# A helical minibinder against bacterial D-ribose pyranase

The starting design is a 72-residue minibinder that lays its first helix across strands and a short helix of the target, bacterial D-ribose pyranase.

Target sequence: MTETGILNRDIAAELARMGHTDRLLIADAGLAIPDSTRVIDLSLAENVPTAVDVLKELLKHFSVEGIILSQATLDVSPSREREFKACFPPELPCQVVGHPYFRDELTRQVKFAIRTGDFTANSNIILISAGGPRWYCEKS

Starting design: SPENIGKTPGEIERDARERAIARRRRSLRWRIEILQGEAAYIVRNPGQPDPAREYREVAAELRQVQEQLAAV

Predicted complex (target, then binder):
């Protein structure tokens, strides 16, 4: 058995299918996610895992070029907003959108979503897949 | 750095500035795409408490960002 990388086999498989600019949603325990969106449910219990727990583990194996947050996160859970942003360089592009647009439209535009047990309201983040630092560009 | 071999200090500074301008243009274009998508969503979904106000706010920011992109 493998002892390194993402241990959840479904997440590991979906990460391997991610291309540049594909989107990934990490969702709290309650976000309504459309039936058309593939959801990998990691929720076990209240705050097990949190969205931040999942984000930190993914970033060991997944390169991000931008993030999208709902205005609801900034308004209702600003400490969670800070925790999300702390996982990234301060210059990383961050888009903030209205919550109805995030919930109804952007959740349809992700390649897959990870459901967490996070009970901090609006602990939702969309990640934009990037090429990592090992990519060579002759002309940048 | 291999990309800087054979370049003068002035050429290195110019190339860095051009890359910074390109990054800013990409960021502004990405914000435009997001705002256009949100504006279209509001039009399709008028059941929000005040869709006209929300649309005006998104449209105002869209105009401002378009002006910023034109100025880069």
């Amino acid at each position: 058995m493998t002892e390194t990388g993402i241990l959840n086999r479904d997440i590991a498989a979906e990460l391997a299918r991610m291309g540049h600019t594909d989107r990934l949603l990490i969702a709290d325990a309650g976000l309504a996610i459309p039936d058309s969106t593939r959801v990998i449910d990691l929720s076990l219990a209240e705050n097990v895992p949190t969205a931040v727990d999942v984000l930190k583990e993914l970033l060991k194996h997944f390169s991000v070029e931008g993030i999208i947050l709902s205005q609801a996160t900034l308004d209702v859970s600003p400490s969670r907003e800070r925790e999300f942003k702390a996982c990234f360089p301060p210059e990383l592009p961050c888009q903030v959108v209205g919550h109805p647009y995030f919930r109804d439209e952007l959740t349809r535009q992700v390649k897959f979503a990870i459901r967490t047990g996070d009970f901090t309201a609006n602990s939702n983040i969309i990640l934009i897949s990037a090429g990592g630092p090992r990519w060579y560009c002759e002309k940048s | 750095s291999p990309e800087n071999i054979g370049k003068t200090p002035g050429e290195i500074e110019r190339d860095a500035r051009e890359r910074a301008i390109a990054r800013r243009r990409r960021s502004l274009r990405w914000r435009i795409e997001i705002l256009q998508g949100e504006a279209a969503y509001i039009v399709r979904n008028p059941g929000q408490p005040d869709p006209a106000r929300e649309y005006r706010e998104v449209a105002a920011e869209l105009r401002q960002v378009q002006e910023q992109l034109a100025a880069v």

The binder's Trp30 rests on the target's Gly66, Ile68, Pro93, Gln95 and Ile128. Binder residues Arg31, Ile34 and Glu38 follow the strand containing Gln95, while Tyr41 and Arg44 meet the target helix that begins at Pro100. All structures and outcomes here reflect a computational model's view of the interface, not laboratory measurements.

## Along the first helix

The first candidate carries Y41L. The binder's Tyr41 lies against target Pro100, Tyr101, Asp104 and Glu105, hydrogen-bonding to Asp104 and the Pro100 backbone. The change is predicted to weaken binding and is dropped. Leucine keeps most of the packing but loses Asp104 and both hydrogen bonds, suggesting that tyrosine's reach and hydroxyl matter.

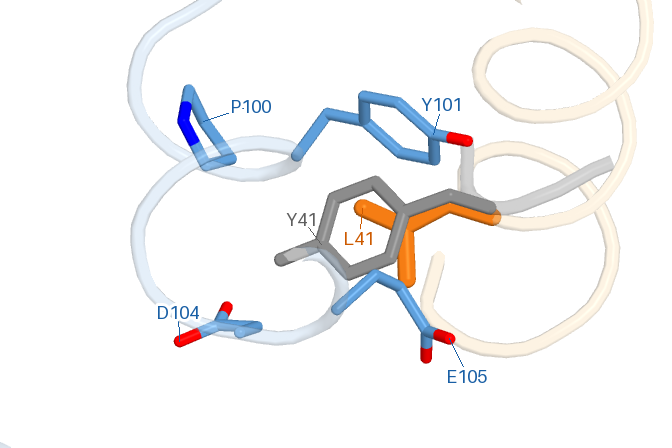
Y41L beside target Pro100, Tyr101, Asp104 and Glu105, with the old side chain in gray, the new in orange and target residues in blue. Only one of the repeated predictions is pictured each time, with dashes for its possible hydrogen bonds; the description keeps to bonds found in a majority of the models.

R31W/G37W replaces an arginine that hydrogen-bonds to target Gln95 and the Val96 backbone, and a glycine that grazes Tyr101. The pair is predicted to be severely damaging and is discarded. No reliable binding arrangement emerges. Lost hydrogen bonds or crowding by either large ring could be responsible.

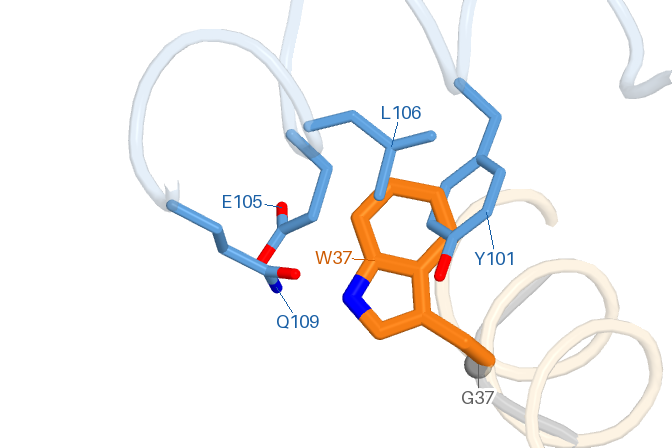
G37W laid onto the earlier design's pose, near target Tyr101, Glu105, Leu106 and Gln109.

I34L alters a residue that touches only Gln95 on the target. It is predicted to bind better and becomes the current lead. Leu34 also reaches target Ile68, Val97 and Leu106, although binder Tyr41 loses its hydrogen bond to Pro100. Moving the branch point one carbon outward probably fits this hydrophobic patch better.

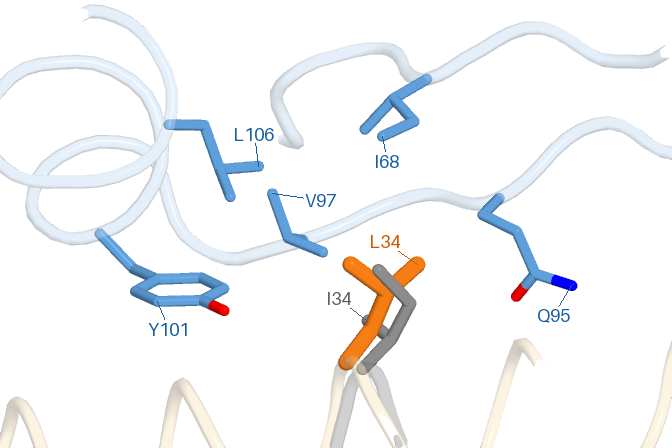
I34L among target Ile68, Gln95, Val97, Tyr101 and Leu106.

G37A/R44Q changes the glycine near target Tyr101 and the arginine that forms a salt bridge with target Glu105. The modelled interface deteriorates, so the lead stands. Ala37 adds little contact, Gln44 finds no lasting partner, and binder Leu34 slips off Val97 and Leu106. Either the missing charge or the added methyl could be the cause.

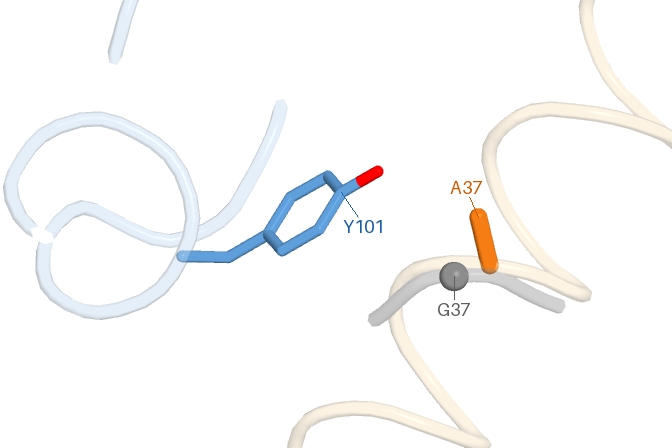
G37A next to target Tyr101.

Y41T revisits the tyrosine spanning target Pro100, Tyr101, Asp104 and Glu105. The candidate is predicted to bind far worse and is set aside. Threonine touches only Pro100 and Tyr101. Its hydroxyl seems too close to the backbone to replace tyrosine's, and its branched shape is less suited to a helix.

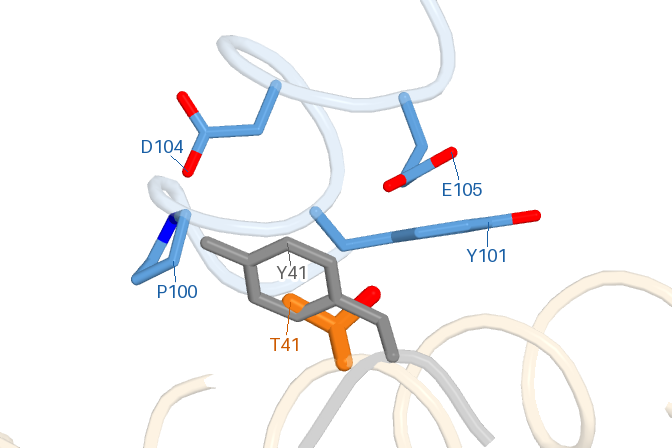
Y41T facing target Pro100, Tyr101, Asp104 and Glu105.

L34Y/R44Q replaces the leucine on target Ile68, Gln95, Val97 and Leu106, along with the arginine paired with Glu105. Predicted binding weakens sharply, and neither substitution is kept. Tyr34 retains leucine's neighbors, but the salt bridge disappears and binder Tyr41 leaves Glu105. The ring may fit poorly, though its effect cannot be separated from that of Gln44.

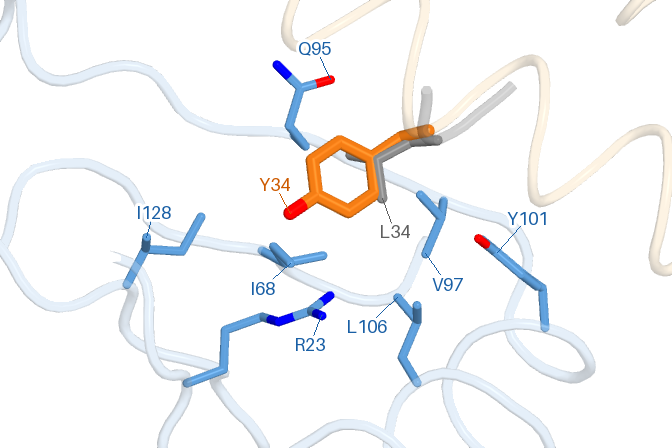
L34Y amid target Arg23, Ile68, Gln95, Val97, Tyr101, Leu106 and Ile128.

W30Y/G37W changes the tryptophan covering target Gly66, Ile67, Ile68, Pro93, Gln95 and Ile128, plus the glycine beside Tyr101. The modelled interface deteriorates greatly, and the candidate is rejected. The model cannot place it with confidence. Both candidates bearing Trp37 behave this way, hinting at crowding, but the smaller ring at 30 may contribute.

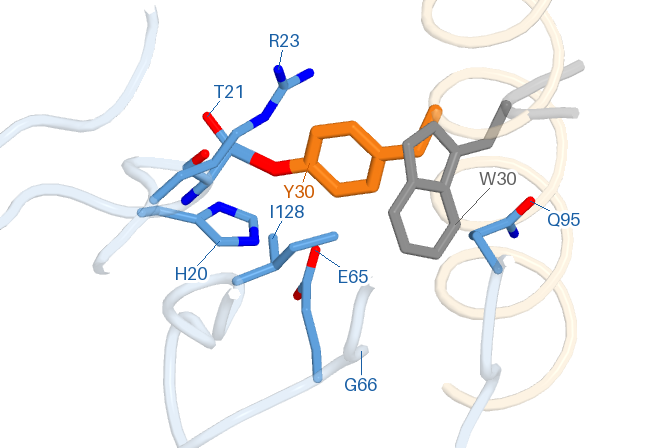
W30Y with target His20, Thr21, Arg23, Glu65, Gly66, Gln95 and Ile128.

## Around the target's Gln95 strand

E61Q falls on the binder's second helix, where the glutamate has no consistent target contact. It is predicted to be advantageous and joins Leu34 in the current lead. Gln61 hydrogen-bonds to target Gln95, perhaps because an amide can donate as well as accept. The binder also shifts: its Glu3 meets Tyr136, Arg26 forms a salt bridge with Glu65, and Ser27 meets Pro93. In exchange, binder Trp30 leaves Ile67 and Ile68, and Arg31 releases Val96. The benefit may therefore extend beyond the new hydrogen bond.

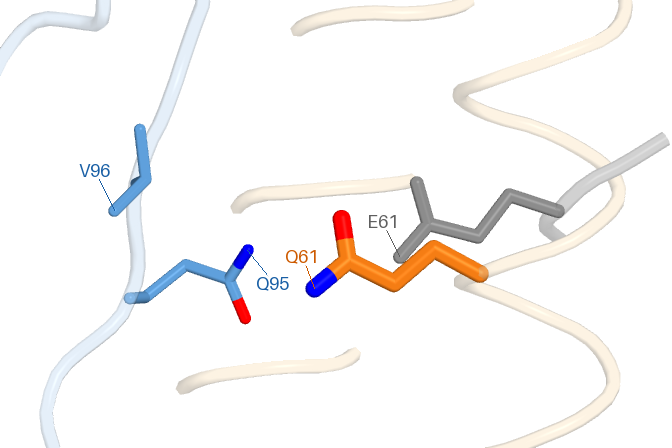
E61Q near target Gln95 and Val96.

R31E/E38K reverses the charges of an arginine bonded to target Gln95 and a glutamate that lies on Val97 and Tyr101 and bonds to the Gly98 backbone. It is predicted to bind much worse and goes no further. No dependable pose is found. Glutamate cannot donate hydrogen bonds as arginine does, nor lysine accept them as glutamate does, so either swap could be disruptive.

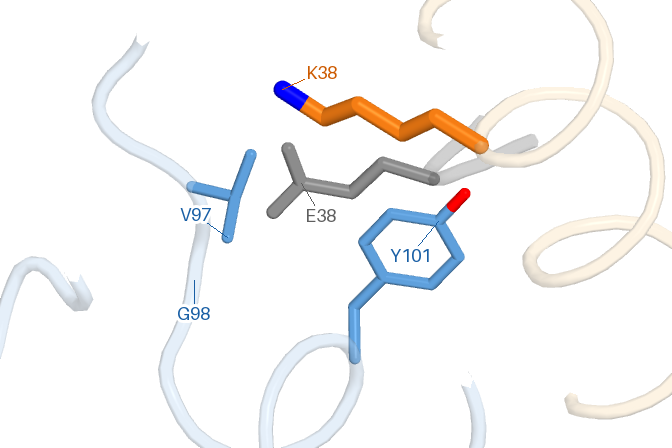
E38K beside target Val97, Gly98 and Tyr101.

L34F enlarges the leucine that now touches target Ile68, Gln95 and Leu106 and makes a backbone hydrogen bond to Tyr101. The substitution is predicted to be highly damaging, and leucine stays. Phenylalanine adds target Arg23 and Val97, but the hydrogen bond goes, and binder Glu3, Ser27 and Leu35 lose contacts. As may be true of tyrosine, the rigid ring seems to disturb how the helix sits.

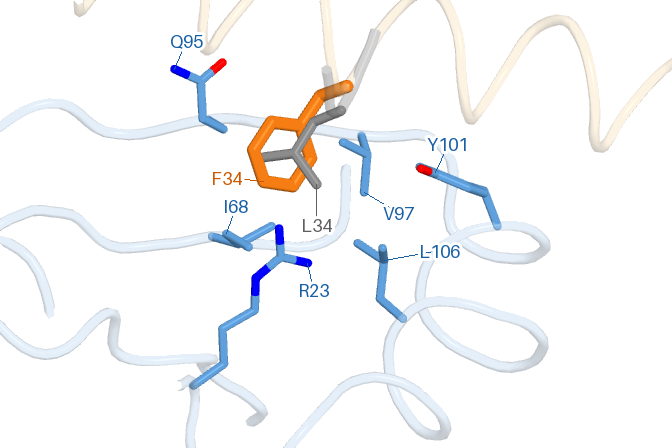
L34F among target Arg23, Ile68, Gln95, Val97, Tyr101 and Leu106.

## The rim and the Gly98 backbone

Q48R alters a binder loop residue that just brushes target Pro100. It is predicted to be tolerated, with no gain, so the lead is unchanged. Arginine makes the same glancing contact and finds no charged partner.

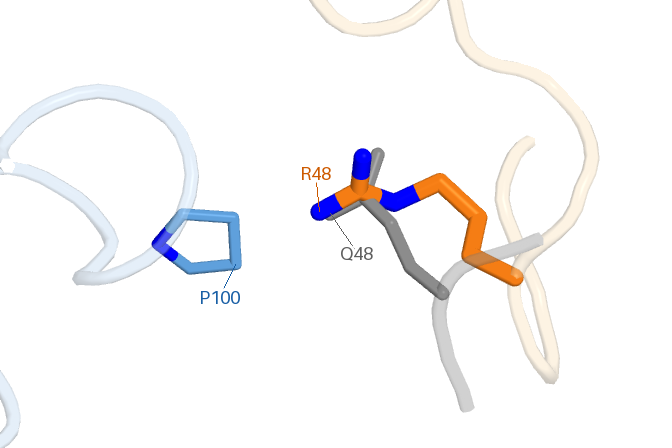
Q48R near target Pro100.

Q48E puts the opposite charge on that residue beside target Pro100. Predicted binding again stays level, and glutamine is retained. Glutamate makes no persistent contact, so this position probably faces mostly solvent.

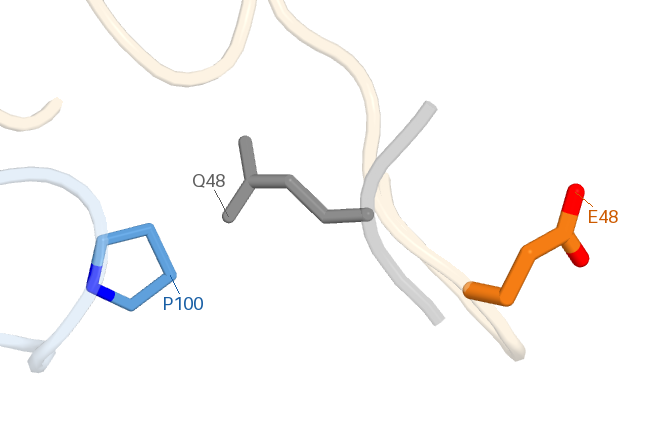
Q48E near target Pro100.

E38M/Q64R replaces the glutamate on target Val97, Tyr101 and Gly98, and a second-helix glutamine with no regular partner. The modelled interface is about as good as before, and the pair is not adopted. Met38 keeps the packing without the Gly98 hydrogen bond, while Arg64 stays unengaged. Elsewhere, binder Arg26 gains a hydrogen bond to His20 and Leu34 loses its bond to Tyr101. Packing may supply much of position 38's value.

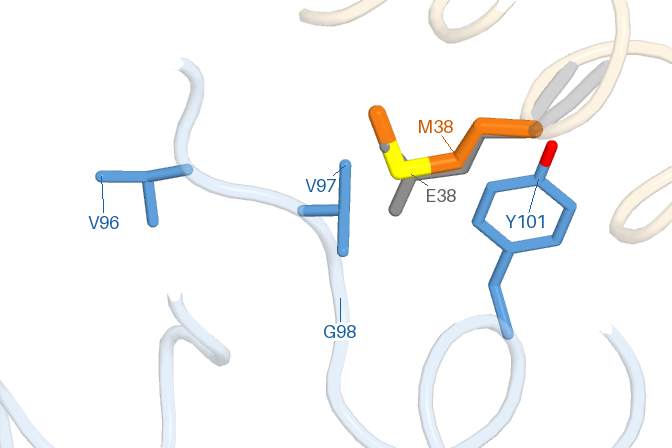
E38M with target Val96, Val97, Gly98 and Tyr101.

D15S changes an aspartate with no stable target contact. The predicted effect is neutral, and the lead stands. Serine only skims target Ser140, probably too lightly to matter.

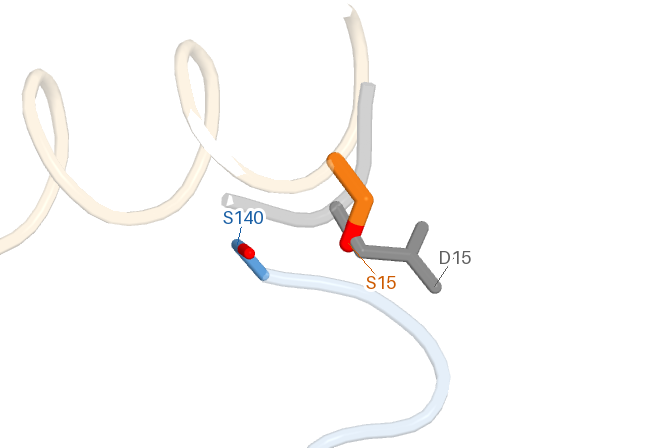
D15S near target Ser140.

R26K/S27G replaces the arginine that touches target His20 and pairs with Glu65, and the serine against Pro93. The candidate is predicted to bind worse and is dropped. Lys26 scarcely reaches Glu65, Gly27 only grazes Gln95, and the binder moves, losing contacts that include its Arg31 hydrogen bond to Gln95. Lysine's shorter reach and glycine's flexibility are both plausible causes.

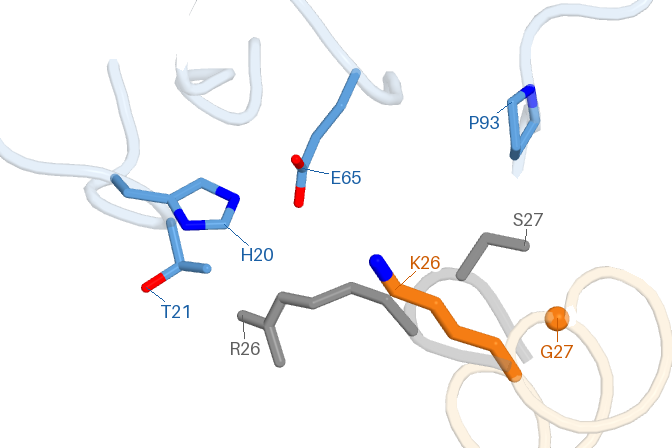
R26K/S27G with target His20, Thr21, Glu65 and Pro93.

E38Q/V65L neutralizes the glutamate on target Val97, Tyr101 and Gly98 and enlarges a second-helix valine that has no sustained target contact. The modelled interface improves, and both substitutions enter the current lead. Gln38 keeps glutamate's contacts, while Leu65 lightly touches target Gln95. These small differences do not explain the gain.

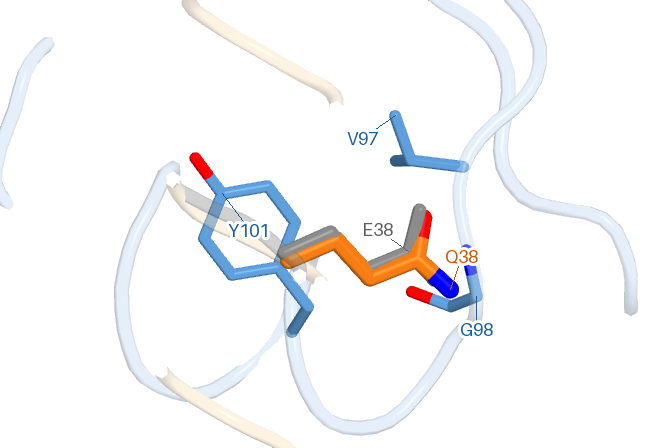
E38Q beside target Val97, Gly98 and Tyr101.

Q38E restores the charge where glutamine meets target Val97, Tyr101 and Gly98. The reversal is predicted to be tolerated, with little change, and the lead keeps Gln38. The contacts are identical. This points to Leu65 as the likelier source of the preceding gain, perhaps because leucine favors a helix more than valine does.

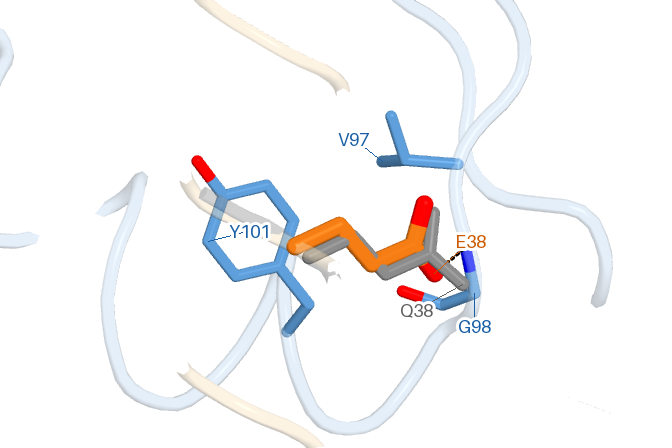
Q38E beside target Val97, Gly98 and Tyr101.

L35V/R44Y shortens a leucine resting on target Gln95 and replaces the arginine paired with Glu105. It is predicted to weaken binding and is not kept. Val35 hardly reaches Gln95, Tyr44 has no steady partner, and binder Gln61 loses its hydrogen bond. Losses at either site could account for the result.

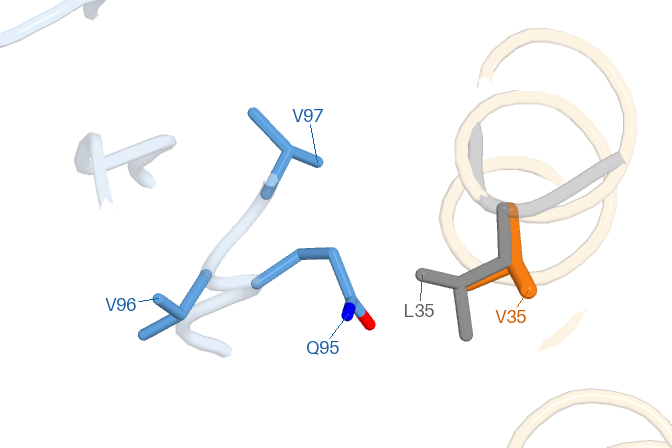
L35V near target Gln95, Val96 and Val97.

## The complete interface

The best design carries I34L/E38Q/E61Q/V65L. It is predicted to bind far better than the start, with a confidently modelled interface.

Final design: SPENIGKTPGEIERDARERAIARRRRSLRWRIELLQGQAAYIVRNPGQPDPAREYREVAAQLRQLQEQLAAV

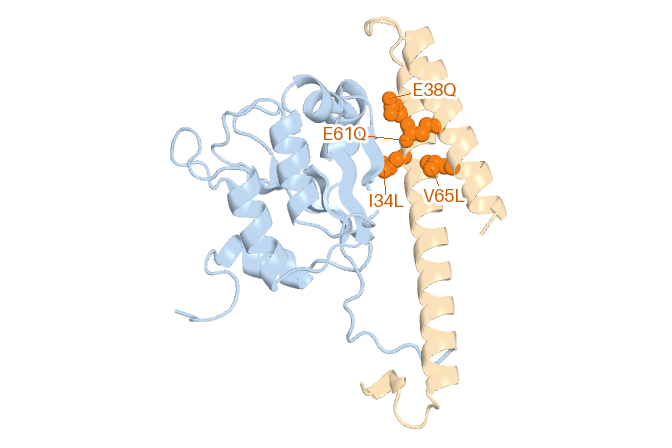
The whole final complex, with the target in pale blue, the binder in pale orange and side chains that differ from the start as orange spheres.

The predictions most clearly favor two binder side chains: leucine at 34, against target Ile68 and Leu106, and tyrosine at 41, long enough to span the target helix and hydrogen-bond to Asp104. They also favor surrounding target Gln95, with binder Arg31 and Gln61 supplying hydrogen bonds and Trp30 and Leu35 supplying packing. Leucine at binder position 65 probably helps.

Binder Arg26 and Arg44 appear worth keeping opposite target Glu65 and Glu105. Their case, like that of Trp30, Arg31 and Leu35, rests on contacts and paired substitutions. Binder position 38 accepts glutamine, glutamate or apparently methionine over target Val97 and Tyr101, while 15 and 48 are indifferent to the changes tried.

The predictions argue against aromatic rings at 34, shorter side chains at 41 and reversing the charges at 31 and 38 together. Less certainly, they discourage bulk at 37 and glycine at 27.